The starting design is a 116-residue nanobody modelled with all three CDR loops against its target, the addiction module toxin RelE from Oceanicoccus sagamiensis.

Target: MKKFAFVNDAAEREYKGLPVDIQDEFGKDLRRIQYGQNPELVIRHLNSLGAGVVELKINGSPAFRCVYVVKYLDTVVVLHSFTKTTNGVDRQAMKVAEQRLKELKAAL

Starting binder: QVQLVESGGGLVQPGGRLRLSCAASGFTFSSFQMQWYRQSPGTERELVAAISSNGRYTDYGDSVKGRFTISRDNAKTTVYLEMNSLKPEDTATYYCSAVINYEDYWGRGTQVTVSS

Predicted complex (target, then binder):
């Protein structure tokens, strides 16, 4: 079973700020990933940010996202969780995830 | 050897319908999400639709939502794209796709042309 971490305190606050049922749904898939299983939610692989970077999706109004990476330290690391508040615009969220991936890599 | 083989493309008039199929082999199909992407010359490849491993969840590109339906048959190891109300803007090469152990796999594509 892989370990689990938030990359930093901000990532943890973001995740814990999601509605509880959303935290539970993402948490089920994060647990599955810890056991080497594939997620059951729809995902987007974010290879441009880095190998092993994946976005879990919960669609709806509002929609929710959870970006994680699995490449490092035998650990599932949550980089960024957010509510989609604008149509189709993820650029700021991707910048946050990318910066936090850089922070994770620097701390290895 | 992962293989993804698309079929069902063709020429259709605006407002028409097509059904694409993607036959998959060489991996445990039921364990992985499947996607359809499309690309027109001079543009980037764009997500059309995605379906979770057990078929329970789907996602659609904004331009096709409400008109296209993705489905899968895990027993036949096949993913489908039902395309309705086709527009000239849907003209593209359509690719079946999966990511398996963090590696991208693509079919060769099937051409869809919507023109009067």
């Amino acid at each position: 079973m892989k370990k689990f971490a938030f990359v930093n305190d901000a990532a943890e606050r973001e995740y814990k700020g999601l509605p509880v049922d959303i935290q539970d749904e993402f948490g089920k898939d994060l647990r599955r990933i810890q056991y080497g299983q594939n997620p059951e939610l729809v995902i987007r692989h974010l290879n441009s940010l880095g190998a092993g970077v994946v976005e879990l999706k919960i669609n709806g109004s509002p929609a929710f996202r959870c970006v994680y990476v699995v490449k490092y330290l035998d650990t599932v690391v949550v980089l960024h969780s957010f509510t989609k508040t604008t149509n189709g615009v993820d650029r700021q969220a991707m910048k946050v995830a990318e910066q936090r991936l850089k922070e994770l890599k620097a701390a290895l | 050897q992962v293989q993804l083989v698309e079929s069902g493309g063709g020429l259709v008039q605006p407002g028409g319908r097509l059904r694409l199929s993607c036959a998959a082999s060489g991996f445990t199909f039921s364990s992985f999400q499947m996607q359809w992407y499309r690309q027109s010359p001079g543009t980037e490849r764009e997500l059309v639709a995605a379906i979770s491993s057990n078929g329970r969840y789907t996602d659609y590109g904004d331009s096709v939502k409400g008109r296209f339906t993705i489905s899968r048959d895990n027993a036949k190891t096949t993913v489908y794209l039902e395309m309705n109300s086709l527009k000239p803007e849907d003209t593209a090469t359509y690719y079946c796709s999966a990511v398996i152990n963090y590696e991208d796999y693509w079919g060769r594509g099937t051409q869809v042309t919507v023109s009067s």

With each chain numbered sequentially, CDR1 meets target N38, V42 and I43; CDR2 reaches target E40, L41, K57 and N59; and CDR3 lies around target H45. All structures and binding outcomes here are computational estimates, not measurements. Each trial alters the best design so far, called the parent.

Binder Y102 rests against target H45, G52 and V70, while binder D104 hydrogen-bonds to target N47. Is Y102K with D104T worth making for tighter binding? Probably not: predicted binding is about the same, so the parent stays. Neither new residue keeps a steady contact, which suggests that the old contacts contribute little.

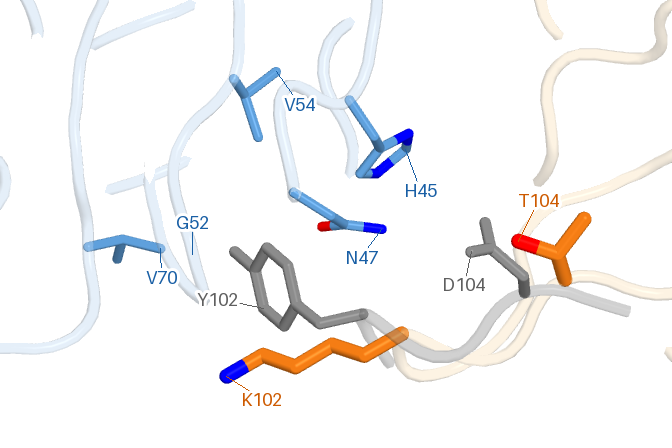
Y102K and D104T near target H45, N47 and V70, with old side chains gray, new ones orange and target residues blue. In every panel, a dashed line is a polar contact in that particular model; the discussion ignores those that don't recur across predictions.

In CDR2, binder S53 only grazes target P39. Would you class S53R as affinity-enhancing, affinity-reducing or neutral? It is predicted to enhance affinity and becomes the parent. The long, positive arginine lies against target N38 and forms a salt bridge with target E40, probably gaining a hold that serine is too short to offer.

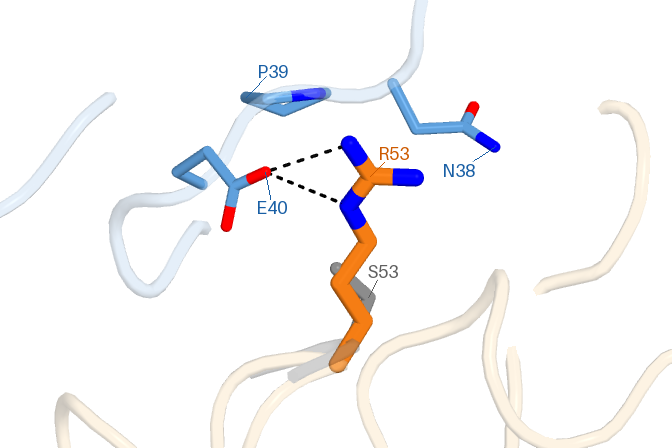
S53R beside target N38, P39 and E40.

Binder S52 brushes target E40, L41 and V42, and binder Y102 leans on target H45 and G52. Might S52Q with Y102R bind more poorly? Yes, far poorer binding is expected, and both swaps are dropped. The variant cannot be placed reliably, so no contacts explain the loss, though glutamine may crowd the serine's site.

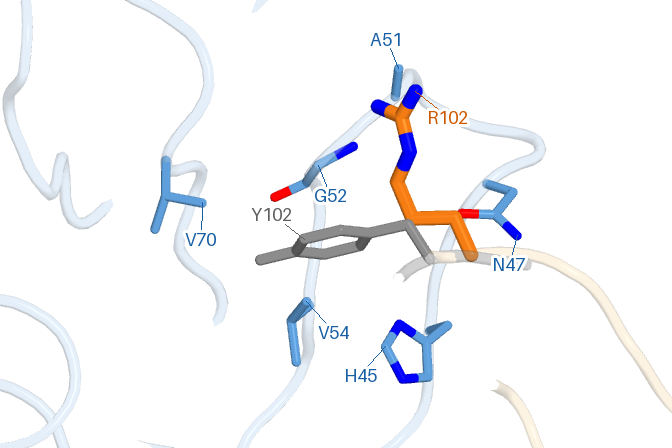
Y102R near target H45, G52 and V70.

Binder D59 forms a salt bridge with target K57 and hydrogen-bonds to target N59, which also bonds with the backbone of binder T58. Is the binder worse after T58S and D59T? Yes, it is predicted to bind far worse, and the parent stands. Binder T59 touches target V42 and still bonds to target N59, but the salt bridge and backbone bond disappear. The lost charge is a plausible cause, although the swaps are not separated.

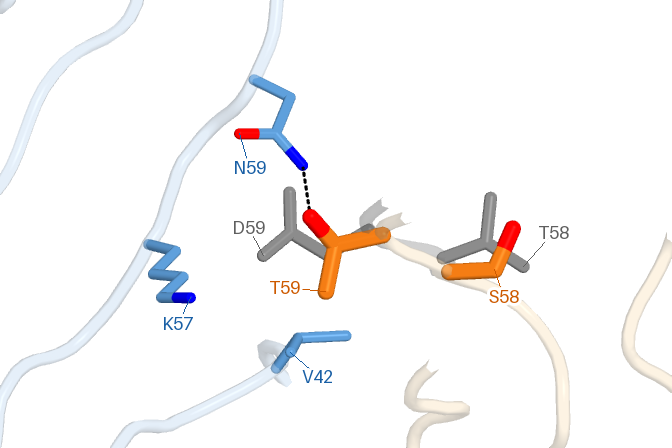
T58S and D59T with target V42, K57 and N59.

In CDR1, binder Q33 nestles against target V42 and I43 and hydrogen-bonds to the latter's backbone. How does Q33I alter recognition? Modelled recognition worsens sharply, so glutamine stays. No dependable arrangement of the complex emerges. Isoleucine suits greasy neighbours, but its side chain cannot hydrogen-bond, which may be the problem.

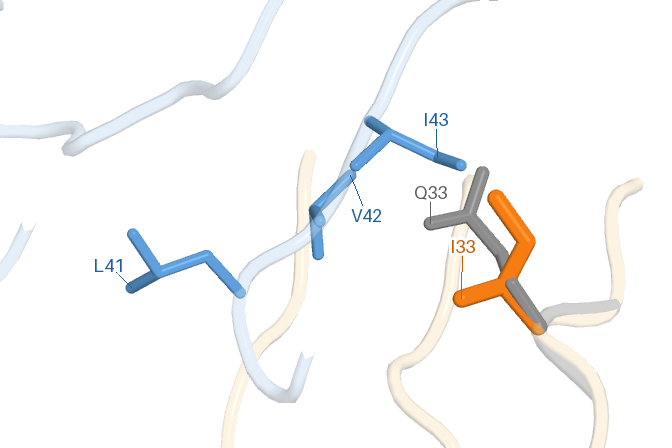
Q33I, laid onto the parent's pose, beside target L41, V42 and I43.

Binder R53 contacts target N38 and pairs with target E40. What would you predict for complex formation after R53G? It is predicted to be disfavoured, and arginine is retained. Glycine makes no lasting contact, supporting the idea that the arginine's reach and charge are useful here.

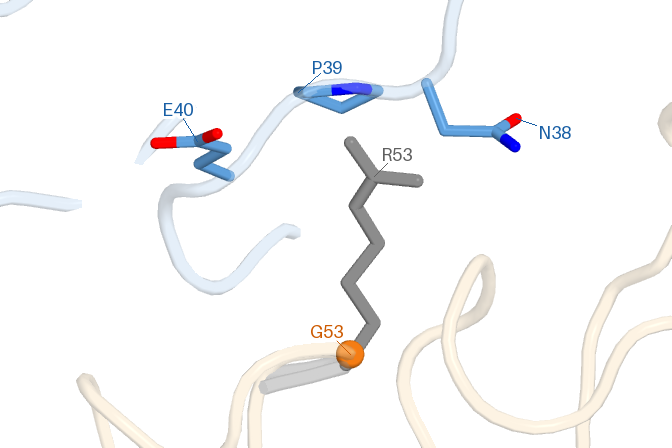
R53G beside target N38, P39 and E40.

Binder S52 sits in light contact with target E40, L41 and V42. Is S52W worth synthesizing for a tighter grip? No, it is computed to bind far worse and is set aside. Its placement on the target is uncertain. Both larger residues tried here accompany large losses, so space is probably limited.

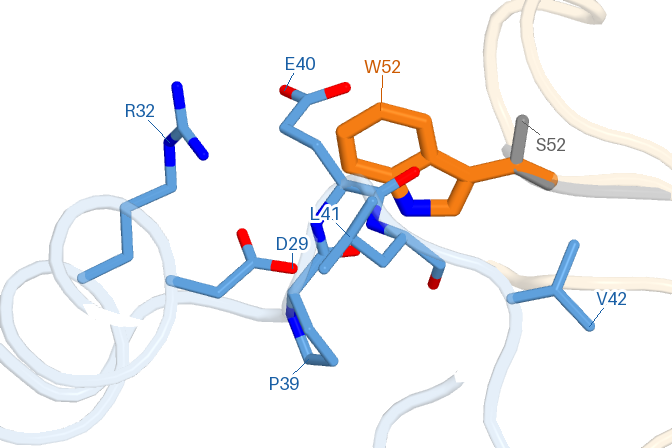
S52W, laid onto the parent's pose, near target E40, L41 and V42.

Binder Q33 bonds to the backbone of target I43, and the backbone of binder T58 bonds to target N59. Does Q33L with T58L enhance affinity, reduce it or leave it alone? Predicted affinity falls greatly, and neither swap is kept. There is no trustworthy structure to inspect, but losing the glutamine's hydrogen bond would fit the Q33I result.

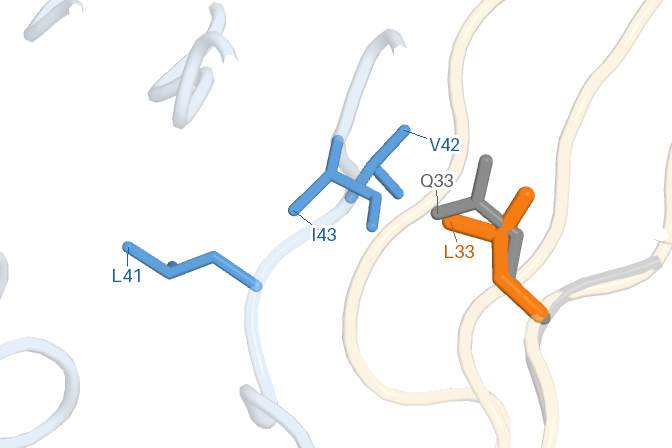
Q33L, laid onto the parent's pose, with target L41, V42 and I43.

Binder I51 skims target V42, while binder D59 engages target K57 and N59. Should I51V with D59L be expected to weaken binding? Yes, much weaker binding is predicted, leaving the parent in place. The model settles on no convincing complex. Leucine cannot replace the aspartate's polar bonds, a likelier cause than the small trim at position 51.

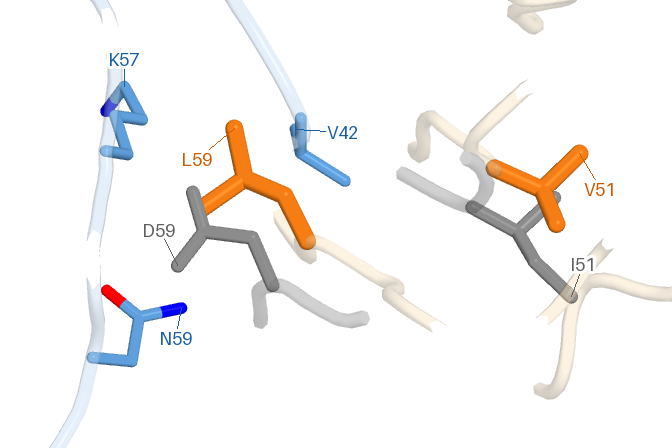
I51V and D59L with target V42, K57 and N59.

Binder Y57 lies across target E40 and L41, near where binder Q33 holds target V42 and I43. Is a binder carrying Q33L and Y57T worse than the parent? Yes, it is predicted to be far worse and is discarded. No reliable binding geometry is found. Because the glutamine is again missing, this says little about position 57 itself.

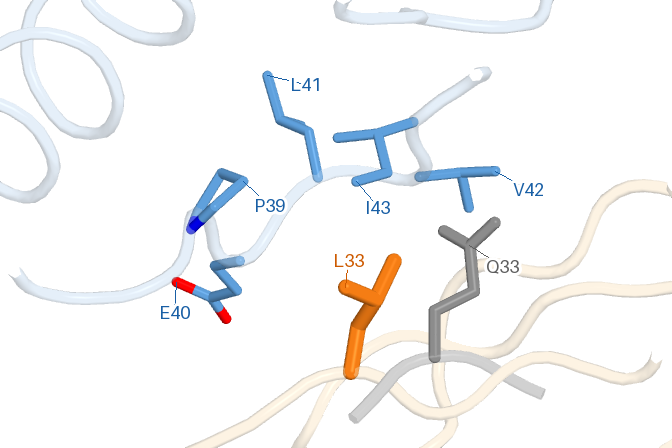
Q33L beside target residues P39 through I43.

Binder Y57 covers target E40 and L41, and binder D104 now only grazes target N47. How do Y57N and D104E change recognition? Predicted recognition improves, and both enter the parent. Binder N57 hydrogen-bonds to the backbone of target E40 while touching target L41, and binder R53 gains a bond to the backbone of target N38. Binder E104 still scarcely reaches target N47, so the CDR2 bonds seem the likelier explanation, though neither swap is tested alone.

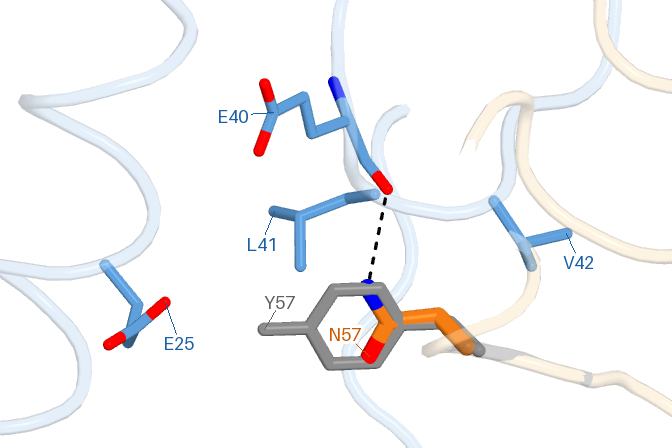
Y57N near target E40, L41 and V42.

Binder S31 bonds through its backbone to target N38, while binder I100 in CDR3 has no steady partner. What should S31D with I100T do to complex formation? It is predicted to be favoured, and the pair is carried forward. Binder D31 keeps the same bond, while binder T100 touches target N38 and bonds through its backbone to target H45. Binder V99 shifts from target H45 to I43, binder N101 meets target I33, and binder R53 settles against target N38. A reseated CDR3 may underlie the gain.

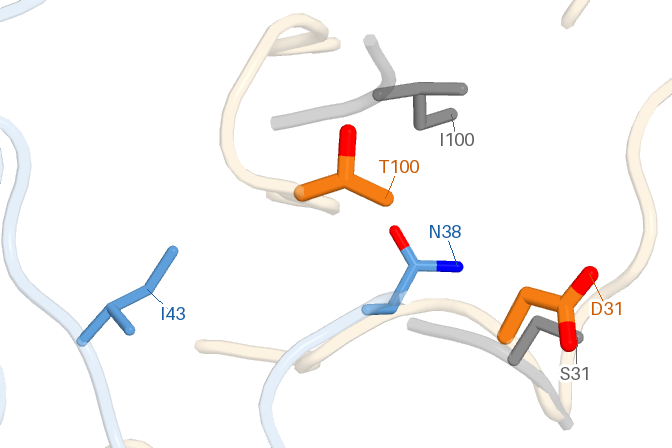
S31D and I100T near target N38 and I43, with the old binder laid onto the new pose.

Binder D31 holds target N38 through its backbone. Is the reversal D31S worth making to tighten binding? Probably not: computed binding looks unchanged, and D31 stays. Serine makes the same backbone bond, which points to I100T as the source of the previous gain.

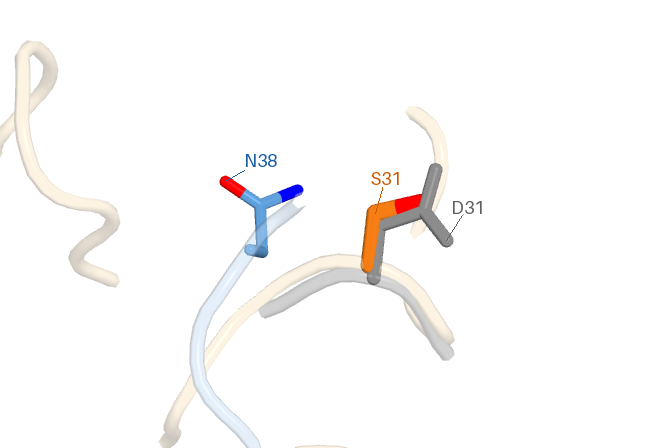
D31S beside target N38.

Binder E103 in CDR3 makes only glancing contact with target H45. Is E103Q enhancing, reducing or neutral for affinity? It is predicted to be neutral and is not adopted. Glutamine touches the histidine just as lightly, so this charge probably matters little.

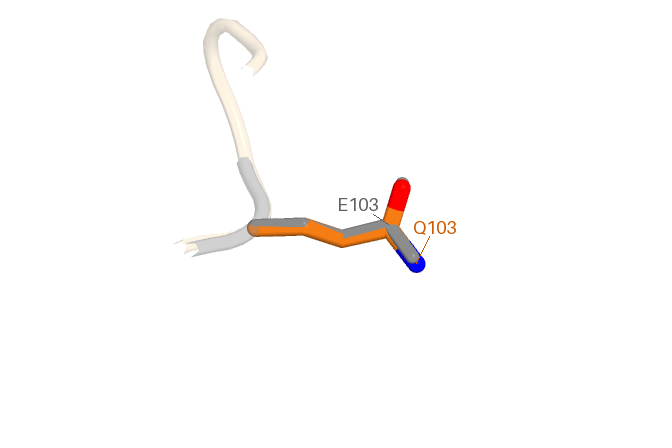
E103Q, with no target residue close enough to be drawn.

Binder A50 just reaches target V42, and binder D59 bonds with target K57 and N59. Might A50V with D59N bind less well? Yes, poorer binding is expected, so the parent remains. Valine fits against target V42, but the new asparagine only brushes the aspartate's partners. Binder N101 also loses target I33, and binder E104 loses a bond it makes to target N47 in this parent. Since asparagine resembles aspartate in size, the missing charge is a likely factor.

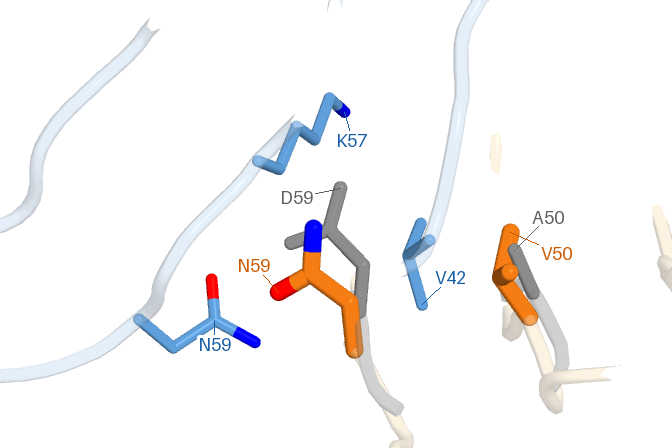
A50V and D59N with target V42, K57 and N59.

Binder A50 again starts at the edge of target V42, with binder D59 paired to target K57. Is the binder worse after A50D and D59A? Yes, predicted binding is far worse, and the swaps are dropped. Binder D50 contacts target V42 and takes over the salt bridge, but binder A59 cannot keep the bond to target N59, and binder E104 loses one to target H45. A nearby negative charge is apparently not enough; its placement seems to matter.

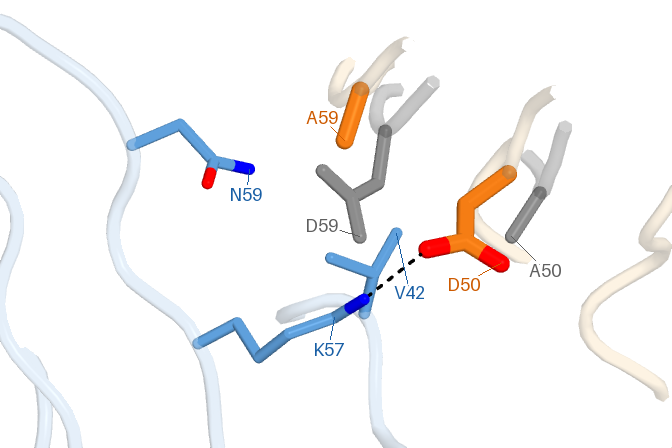
A50D and D59A with target V42, K57 and N59.

The backbone of binder D31 bonds to target N38, and binder Q33 bonds to the backbone of target I43. How do D31Q and Q33M affect recognition? It is predicted to worsen, and the parent is kept. Binder Q31 adds a bond to target N38 and binder R53 gains one to the backbone of target P39, while CDR3 loses contacts with target I33 and N47. Methionine preserves the packing against target V42 and I43 but lacks the hydrogen bond, suggesting that packing alone is insufficient.

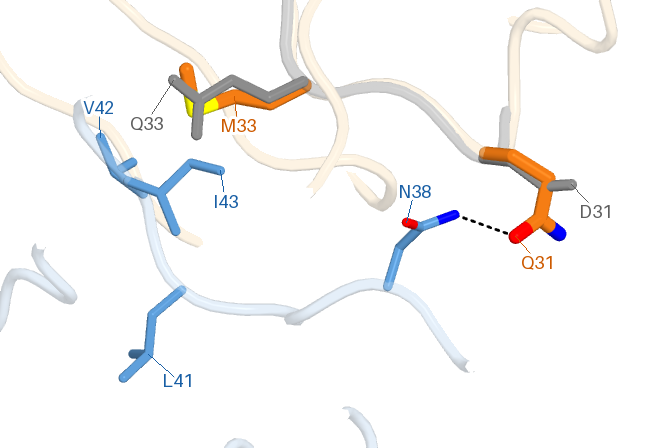
D31Q and Q33M near target N38, V42 and I43.

Binder E104 hydrogen-bonds to target H45 and N47. What do you predict for complex formation with E104M? It is predicted to be essentially unaffected, so glutamate stays. Methionine gives up both bonds and rests against target H45. Either that packing compensates or the bonds are worth little.

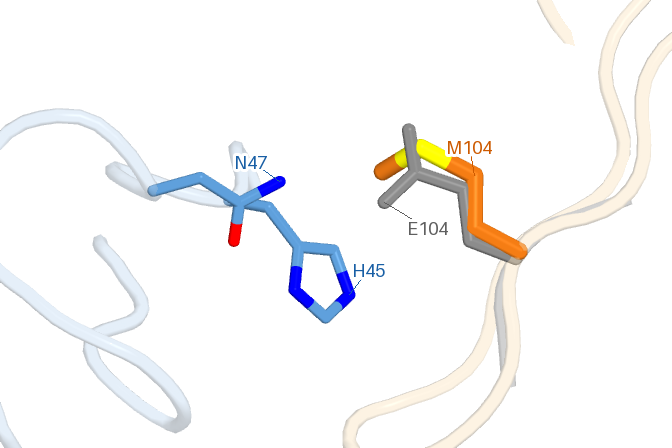
E104M beside target H45 and N47.

The best design overall carries S31D, S53R, Y57N, I100T and D104E. It is predicted to bind far better than the start, with a confidently modelled interface.

Final binder: QVQLVESGGGLVQPGGRLRLSCAASGFTFSDFQMQWYRQSPGTERELVAAISRNGRNTDYGDSVKGRFTISRDNAKTTVYLEMNSLKPEDTATYYCSAVTNYEEYWGRGTQVTVSS

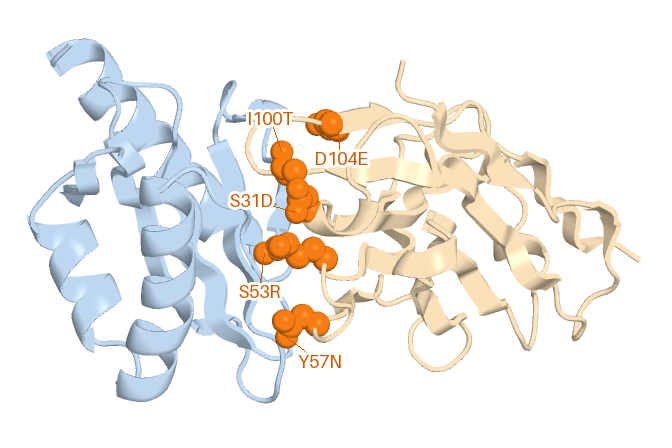
The whole final complex, with the target pale blue, the binder pale orange and side chains that differ from the start as orange spheres.

The predictions favour a binder that follows the target from N38 to H45 and hydrogen-bonds to its exposed backbone. On the binder, that means glutamine at 33 for target I43 and, less certainly, asparagine at 57 for target E40. They also favour two well-placed charges: arginine at 53 facing target E40, and aspartate at 59 serving both target K57 and N59. Threonine at 100 appears to help seat CDR3 against target N38 and H45.

Binder positions 31, 103 and 104 look tolerant, and 102 accepts lysine in one paired swap. The changes to avoid, on these predictions, are adding bulk at 52, stripping the side chain from 53, putting a hydrophobic residue at 33, and removing or relocating the negative charge at 59.